A proline in a surface loop marks one end of this site on a DUF4371 domain-containing protein from Polyphaga. Beside it lie strands bearing leucines, a tyrosine and several acidic residues, with a helix nearby. The binder is a nanobody, and both chains are numbered sequentially, without an antibody numbering scheme. Every structure and outcome here comes from calculation, not from measurement.

Target sequence: MSSDIESFLCNYLQTTHFSIQLDESTLPDNAALLLAYVRFIMNQEINEELLFARTLITDTKGESIFHVLKDYFIEKAIPLSNIISVATDGVPAMVGRYRGFISYLKQNVSGVLAIHCVIHR

Starting nanobody: EVQLQESGGGLVQAGGSLRLSCAASGSSIRNSILGWYRQAPGKQREVVAVILPDGEAYYVDSVKGRFTISRDNAKNTVYLQMNSLKPEDTAVYYCNVKRARRSSGEEWGKGTLVTVSS

Predicted complex (target, then binder):
Amino acid sequence: MSSDIESFLCNYLQTTHFSIQLDESTLPDNAALLLAYVRFIMNQEINEELLFARTLITDTKGESIFHVLKDYFIEKAIPLSNIISVATDGVPAMVGRYRGFISYLKQNVSGVLAIHCVIHR
Amino acid sequence: EVQLQESGGGLVQAGGSLRLSCAASGSSIRNSILGWYRQAPGKQREVVAVILPDGEAYYVDSVKGRFTISRDNAKNTVYLQMNSLKPEDTAVYYCNVKRARRSSGEEWGKGTLVTVSS
């Protein structure tokens, strides 16, 4: 069902550059769900798809979020270096200077661009 | 862009059943995370059930064994089968879809009222 979409998408992402958006959602049992969306160009069109949804078993700290992402990429044989930019919200788990997800990502992906959602009134 | 329309709410006696439907239009829900939420008078909206694209479902404890979330990708519709209804299940029920179009790519339905009488 969705596995056909996932297999096609992962095969494509192995050989192209893309942007990723991370989001968190709360499952009914108060478990945290990490959502990863990708934005990529295919057939000269911008495409956006949910790449994965995975539970955060241990905690919601930035290191744990990074390892969930890294483990997925290893499992699907997608190079982390294919990520050109990442968008997150501005919560400390994502943007904290020492232990935020973005800090861990930048240590592993040279030149990745970090984008935060900014709301102005 | 997805528009959501709930249906199937109404008045039912305790112990009864209802099936809520949420029809989506504008885009396919096939690779979307779908959910049902509810808001009782004077309370905050709470998650009831979530279903992932692979069909894995999660429920709040108070409805486990009584409610079933399902999806029909061919009809672009998500369902909530509610059995053994209790007065405390009385609420406005909203469907929800999450998409990867923008930083907040989430859409809500307008809600359908479920009233469970004793």
């Amino acid at each position: 069902m969705s596995s056909d979409i996932e297999s096609f998408l992962c095969n494509y992402l192995q050989t192209t550059h893309f942007s990723i958006q991370l989001d968190e959602s709360t499952l009914p049992d108060n478990a945290a769900l990490l959502l990863a969306y990708v934005r990529f160009i295919m057939n000269q069109e911008i495409n956006e798809e949910l790449l994965f949804a995975r539970t955060l078993i241990t905690d919601t700290k930035g290191e744990s979020i990074f390892h969930v992402l890294k483990d997925y990429f290893i499992e699907k044989a997608i190079p982390l270096s294919n990520i050109i930019s990442v968008a997150t919200d501005g919560v400390p788990a994502m943007v904290g200077r020492y232990r935020g997800f973005i800090s861990y990502l930048k240590q592993n992906v040279s030149g990745v661009l970090a984008i935060h959602c900014v709301i102005h009134r | 862009e997805v528009q959501l329309q709930e249906s199937g709410g109404g008045l039912v006696q305790a112990g009864g059943s209802l099936r809520l439907s949420c029809a989506a239009s504008g885009s396919s829900i096939r690779n979307s995370i779908l959910g049902w939420y509810r808001q009782a008078p004077g309370k905050q909206r709470e998650v009831v059930a979530v279903i992932l694209p692979d069909g894995e479902a999660y429920y709040v404890d108070s409805v486990k064994g009584r409610f079933t979330i399902s999806r029909d990708n061919a009809k672009n519709t998500v369902y909530l089968q509610m059995n053994s209804l209790k007065p405390e299940d009385t609420a406005v029920y909203y469907c929800n879809v999450k998409r990867a179009r923008r930083s907040s790519g989430e859409e809500w339905g307008k809600g359908t009222l479920v009233t469970v009488s004793s």

In the starting model, the nanobody's Val47, Val50 and Tyr58 gather around that proline, Pro28. Its CDR1 loop reaches the target's Ile5, Leu35 and Leu50, while CDR3 meets Glu48 and Glu49. All substitutions are in the nanobody, and each design is compared with the working design, the best so far.

## Design 1: positions 33 and 59

Ile33Thr is paired with Tyr59Phe. Ile33, in CDR1, rests against the target's Leu35 and Leu50; Tyr59, in CDR2, only grazes Pro28 and Asp29. Predicted binding is greatly reduced, and no reliable complex emerges. Threonine may suit the leucines poorly because it brings a hydroxyl to a nonpolar surface, although the two changes are not separated.

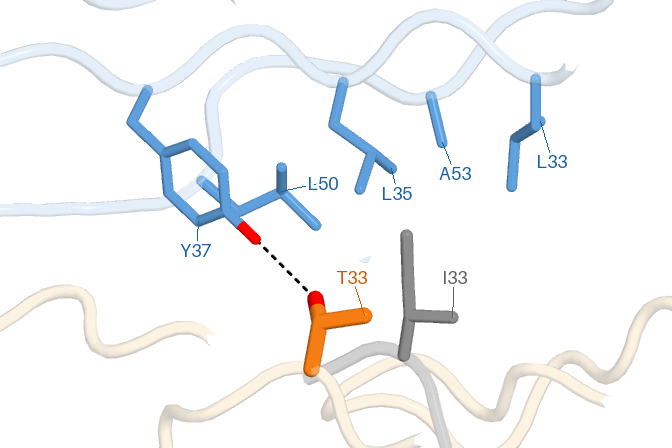
Ile33Thr beside the target's Leu35 and Leu50, with the old side chain gray, the new one orange and target residues blue. Each close-up shows one of several predicted models, with close polar atoms joined by dashes; the text follows the consensus of the predictions, so the two can differ.

## Design 2: positions 31 and 103

Asn31Arg replaces a CDR1 residue that hydrogen-bonds to the target's Glu49 and the backbone of Leu50. Ser103Tyr enlarges a CDR3 residue that brushes Gln21 and Asp23. This design is expected to be a weaker binder. Its placement is uncertain, but arginine may be too long to reproduce the hydrogen bonds of asparagine.

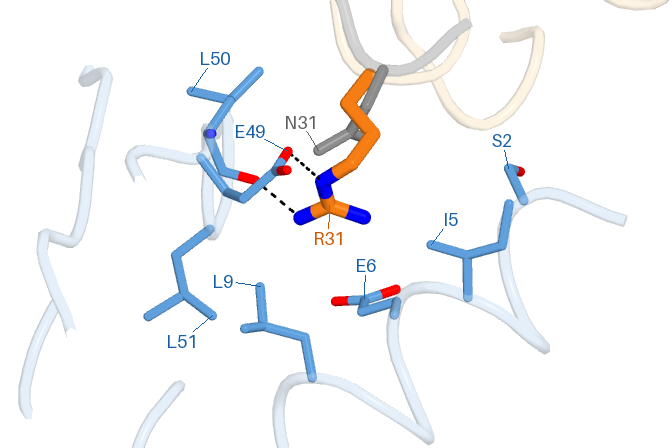
Asn31Arg near the target's Ile5, Glu6, Glu49 and Leu50.

## Design 3: positions 33 and 100

Ile33Thr, at the contact with the target's Leu35 and Leu50, now accompanies Ala100Gln in CDR3, where alanine lies against Glu49. The calculation strongly disfavors the pair and yields no dependable pose. Two poor results sharing Thr33 cast suspicion on its polarity, without clearing either partner.

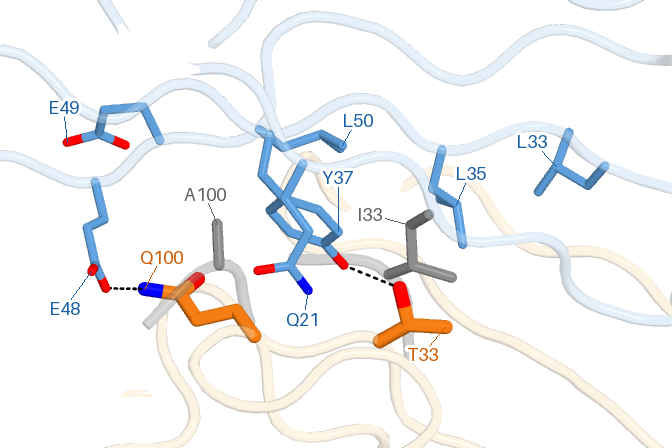
Ala100Gln and Ile33Thr with the target's Leu35, Tyr37, Glu49 and Leu50.

## Design 4: positions 31, 33, 100 and 102

Asn31Phe, Ile33Tyr, Ala100Phe and Arg102Val come together. The first three old residues share the target's Leu35, Glu49 and Leu50 between them, while Arg102 skims Gln21 and Glu48. The set is predicted to be highly deleterious. No trustworthy pose remains, and crowding by three new rings is a plausible cause.

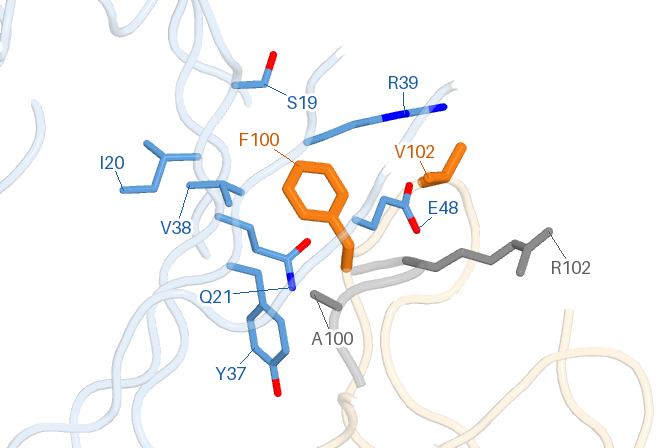
Ala100Phe and Arg102Val near the target's Gln21, Tyr37 and Glu48.

## Design 5: positions 30 and 58

Arg30Val shortens the CDR1 side chain lying on the target's Ile5, and Tyr58Gln removes the CDR2 ring covering Leu27 and Pro28. The design is far inferior by the score, with no well-defined complex. Rings stack well against proline, so a flexible amide may be a poor replacement, though losing Arg30 could also matter.

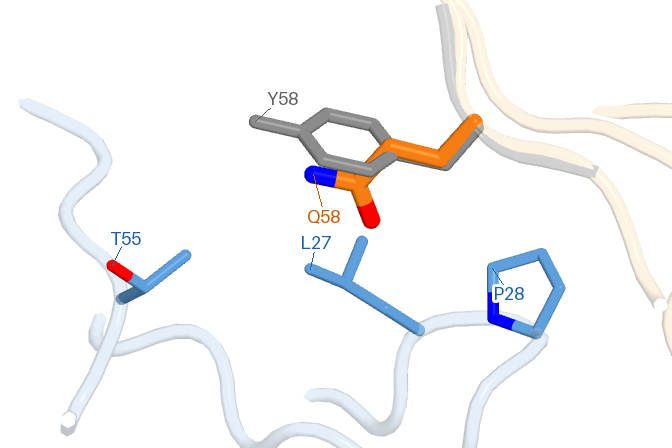
Tyr58Gln, laid onto the earlier pose, beside the target's Leu27 and Pro28.

## Design 6: positions 58 and 59

Tyr58Asn alters the same contact with the target's Leu27 and Pro28, while Tyr59Trp enlarges a neighbor at the fringe of that loop. Predicted binding is sharply reduced, and the nanobody cannot be placed with confidence. A second amide at 58 strengthens the inference that this position needs a ring, though tryptophan may contribute.

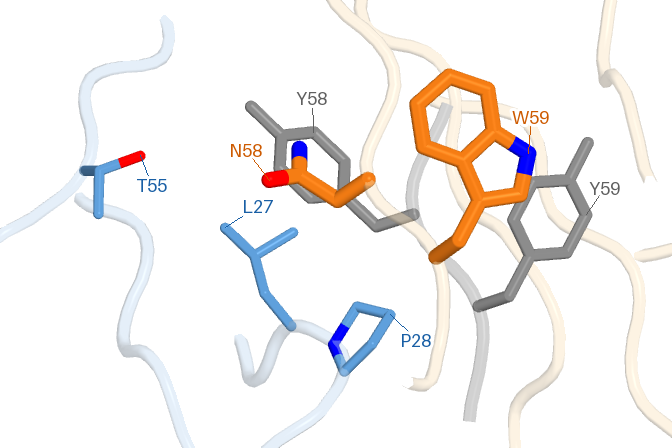
Tyr58Asn and Tyr59Trp near the target's Leu27, Pro28 and Thr55.

## Design 7: positions 54, 55, 59 and 103

This design combines Asp54His, Gly55Thr, Tyr59Val and Ser103Thr. Asp54 grazes the target's Met1 and Ser2, Gly55 has no lasting contact, and the other two touch only lightly. A much weaker binder is expected, and no convincing pose is found. Such faint contacts do not explain the loss; perhaps the CDR2 turn needs the backbone freedom of glycine.

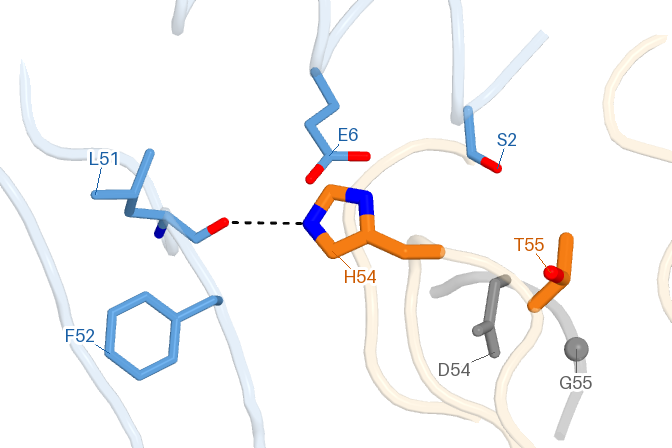
Asp54His and Gly55Thr near the target's Ser2, Glu6, Leu51 and Phe52.

## Design 8: positions 56 and 57

Glu56Asp and Ala57Pro change two CDR2 residues that make no sustained contact with the target. Predicted binding is improved, and this becomes the working design. Neither new residue engages the target, but in CDR3, Arg101 gains a salt bridge with the target's Glu48 and Arg102 one with Asp23. Proline may stiffen CDR2, although any such effect is indirect and cannot be separated from that of aspartate.

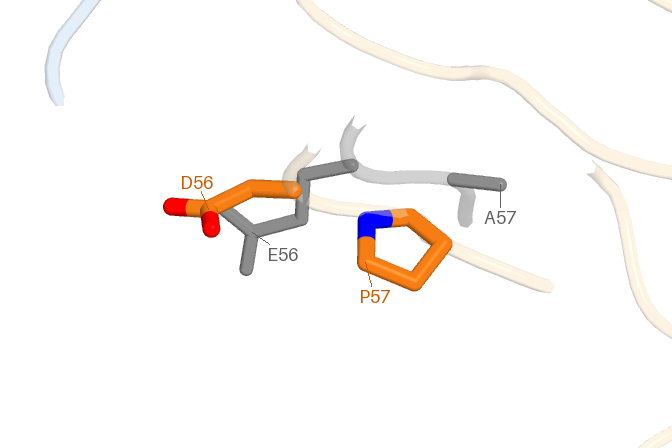
Glu56Asp and Ala57Pro, with no target residue close enough to be drawn.

## Design 9: position 52

Leu52Gln is made alone, in a CDR2 residue that leans on the target's Leu33. It is strongly disfavored by the calculation, which no longer settles on a pose. Glutamine is close to leucine in size, so the likely problem is an amide placed against a hydrocarbon that offers no hydrogen bonds.

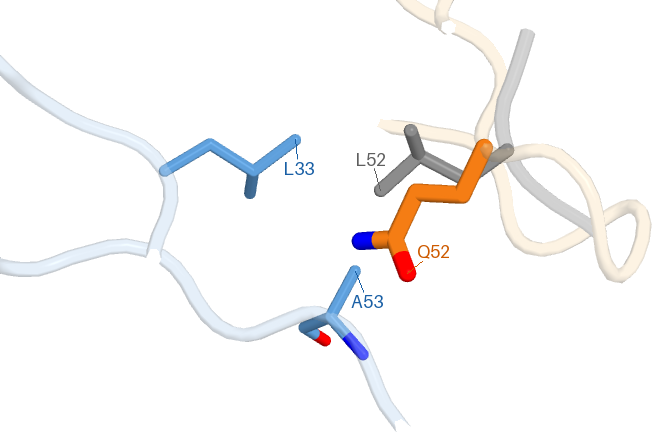
Leu52Gln beside the target's Leu33 and Ala53.

## Design 10: position 58

Tyr58His, also alone, changes the residue covering the target's Leu27 and Pro28. The substitution is predicted to be beneficial and is carried forward. Histidine still lies against Leu27 and now contacts Asp29, forming a hydrogen bond with it. Unlike the amides, it combines a polar group with an aromatic ring, which probably suits this partly oily, partly acidic loop. Elsewhere, the nanobody's Asn31 loses its hydrogen bond to Glu49.

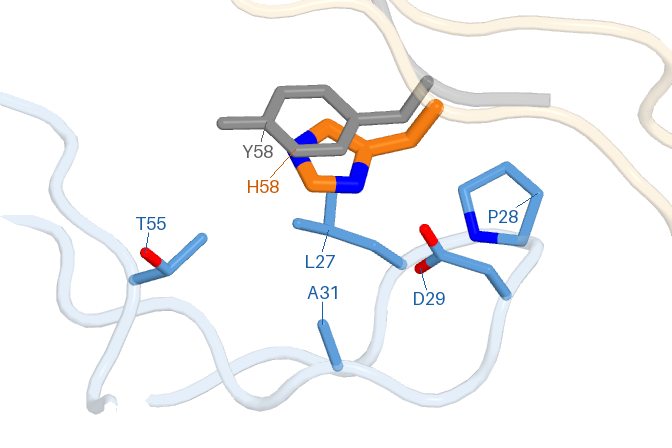
Tyr58His with the target's Leu27, Pro28 and Asp29.

## Design 11: positions 59 and 100

Tyr59His is combined with Ala100Val. Tyr59 skims the target's Pro28 and Asp29, and Ala100 now only brushes Glu48. Predicted binding is essentially unchanged, so the working design stays. His59 remains peripheral, while Val100 settles against Glu48 and Glu49. Extra nonpolar contact with charged side chains seems to be worth little.

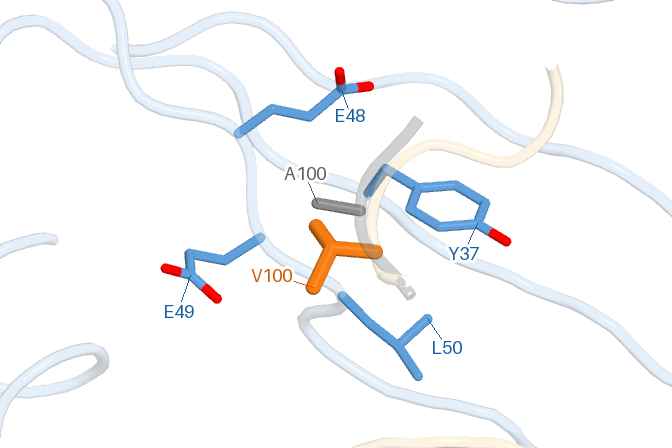
Ala100Val near the target's Tyr37, Glu48 and Glu49.

## Design 12: positions 31 and 100

Asn31Ile and Ala100Ile replace residues in slight contact with the target's Leu50 and Glu48, respectively. The result is inferior by the score. Ile100 reaches the target's Tyr37, but Ile31 only grazes Glu49 and Leu50. Added hydrophobic bulk is apparently not enough, and the contacts do not reveal which change is costly.

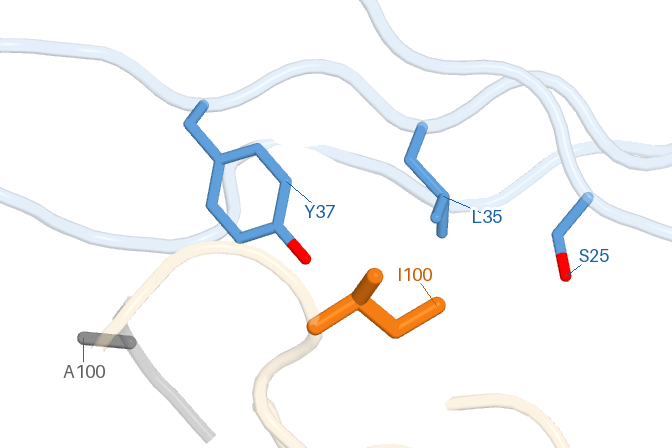
Ala100Ile near the target's Leu35 and Tyr37, with the earlier nanobody laid onto the new pose.

## Design 13: positions 53, 58, 59 and 101

Pro53Val, His58Asn, Tyr59Thr and Arg101Met are introduced together. Pro53 and Tyr59 touch the target lightly. His58 holds its Leu27 and Asp29, while Arg101 now lies along Gln21 and Tyr37 and pairs with Asp23. This is expected to be a far weaker binder, and it has no credible pose. Losing either the ring at 58 or the charge at 101 could account for that.

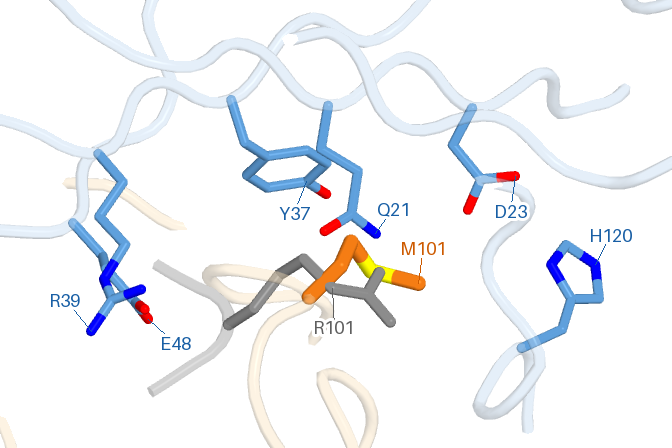
Arg101Met among the target's Gln21, Asp23, Tyr37 and Glu48.

## Design 14: positions 31 and 100

Asn31Leu and Ala100Gly act on the light contacts with the target's Leu50 and Glu48. The calculation favors the pair, which enters the working design. Leu31 nestles against the helix at Ile5 and Glu6, Gly100 just brushes Tyr37, and the nanobody's Leu52 gains contacts with Leu27 and Ala53. Leucine branches farther from the backbone than isoleucine and may reach the helix more easily, while glycine may give CDR3 room. Neither can be credited alone.

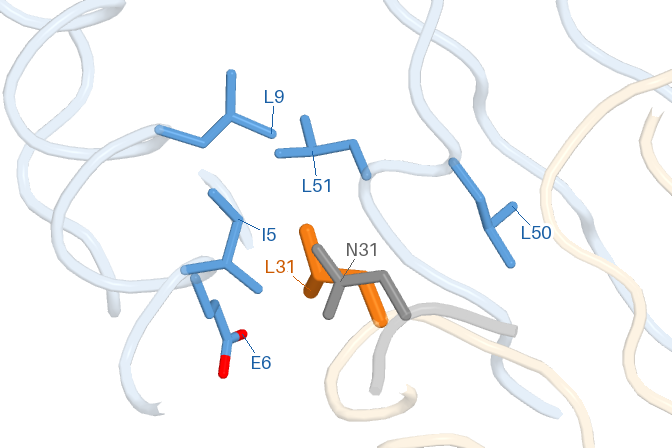
Asn31Leu beside the target's Ile5, Glu6 and Leu9.

## Design 15: positions 52 and 101

Leu52Trp accompanies Arg101Thr. Leu52 sits among the target's Leu27, Leu33 and Ala53; Arg101 contacts Gln21, Tyr37 and Glu48 and forms a salt bridge with Asp23. Predicted binding is severely reduced. The nanobody adopts a different pose, with Trp52 against Arg39, Phe40, Ile41 and Ile46, and Thr101 near Tyr12. An oversized ring, a lost charge or both probably displace it.

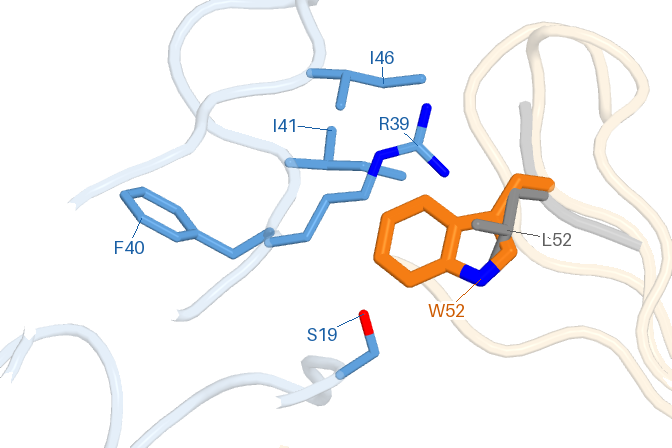
Leu52Trp near the target's Arg39, Phe40, Ile41 and Ile46, with the earlier nanobody laid onto the new pose.

## Design 16: positions 32, 33, 102 and 106

The substitutions are Ser32Ala, Ile33Val, Arg102Gly and Glu106Gln. Of the old residues, only Ile33 now has steady contacts, with the target's Leu50 and Ala53. A stronger binder is expected, and all four are kept. Ala32 grazes Leu50, Val33 lightly touches Leu35, Leu50 and Ala53, and the other two stay clear. The nanobody's Leu52 loses Leu27 and Ala53, so the contacts do not explain the gain. Valine has the shape of threonine without its hydroxyl, however, consistent with a need for nonpolar character at 33.

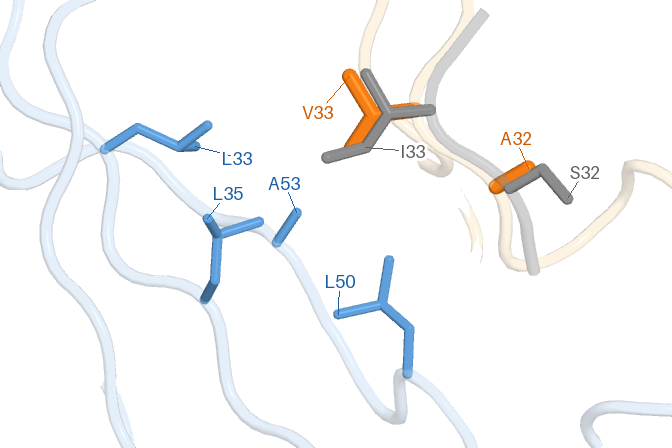
Ile33Val and Ser32Ala near the target's Leu33, Leu35, Leu50 and Ala53.

## Design 17: positions 100 and 101

Gly100Phe and Arg101Trp put two rings into CDR3. Gly100 barely reaches the target's Tyr37, while Arg101 contacts Gln21 and Tyr37 and pairs with Asp23. The combination is predicted to be deleterious. Phe100 meets Tyr37, and Trp101 spreads over the strands, including Gln21, Tyr37 and Arg39. The pose shifts, drawing the nanobody's Arg30 and Leu31 off Ile5 and into polar contacts with the strands. The broad new surface apparently does not repay the loss of the Asp23 salt bridge and helix contacts.

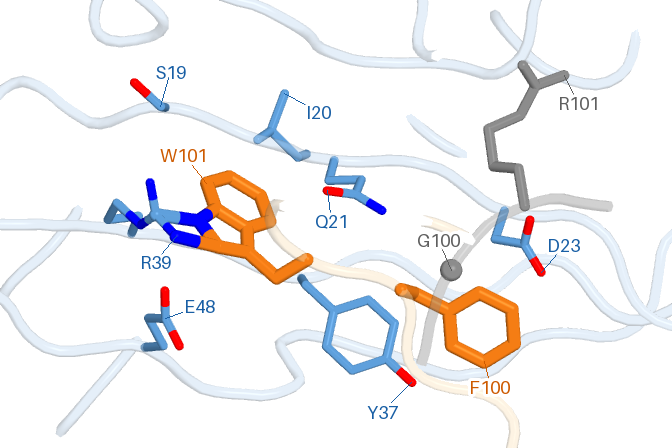
Arg101Trp and Gly100Phe near the target's Gln21, Asp23 and Tyr37, with the earlier nanobody laid onto the new pose.

## Design 18: positions 28 and 52

Ser28Thr alters a CDR1 residue that brushes the target's Ile5, and Leu52Val shortens the side chain resting on Leu33. By the score, the design is inferior and is set aside. Both contacts persist, but the nanobody's Arg30 no longer lies against Asp4. Valine may fill its space less well than leucine, though the contacts leave the cause open.

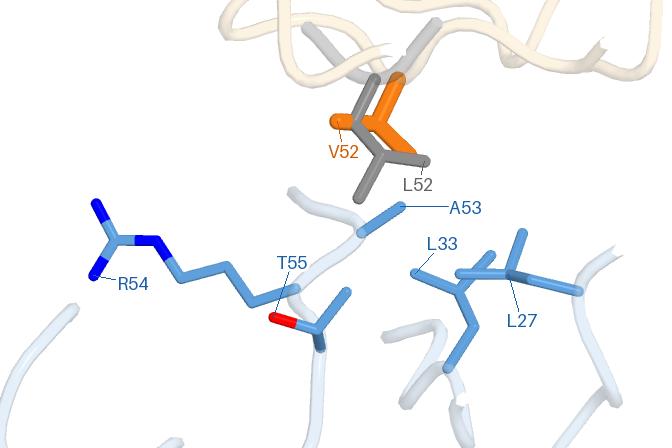
Leu52Val beside the target's Leu27, Leu33 and Ala53.

## What the target asks of a binder

Design 16 is the best overall, with a confidently modelled interface and predicted binding far above that of the starting nanobody. It carries Asn31Leu, Ser32Ala, Ile33Val, Glu56Asp, Ala57Pro, Tyr58His, Ala100Gly, Arg102Gly and Glu106Gln.

Final nanobody: EVQLQESGGGLVQAGGSLRLSCAASGSSIRLAVLGWYRQAPGKQREVVAVILPDGDPHYVDSVKGRFTISRDNAKNTVYLQMNSLKPEDTAVYYCNVKRGRGSSGQEWGKGTLVTVSS

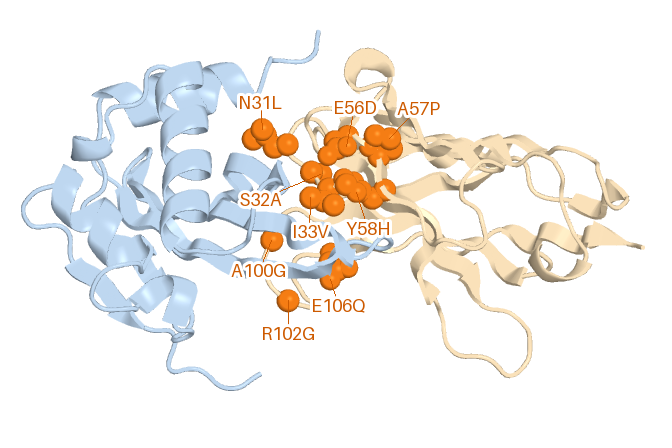
The final complex, with the target pale blue, the nanobody pale orange and side chains that differ from the start as orange spheres.

The predictions favor a nonpolar center bordered by partners for the target's acidic residues. The clearest preferences, each resting on a single substitution, are leucine at nanobody position 52, against the target's Leu33, and histidine at 58, against Leu27 and Asp29. Val47 and Val50, never varied, cover the target's Pro28. Leucine at 31 meets the helix, and position 33 appears to need a modest aliphatic side chain.

Around this center, three nanobody arginines form salt bridges: Arg30 with Asp4, Arg101 with Asp23, and the untested Arg99 with Glu49. Arg99 also makes a backbone hydrogen bond to the target's Leu50. Position 100 fares best when small, and the Asp56 and Pro57 pair seems to help indirectly.

The calculation argues against glutamine at 52. On the less certain evidence of combined changes, it also disfavors tryptophan or valine there, threonine at 33, amides at 58, large rings at 31, 33 or 100, and replacement of Arg101.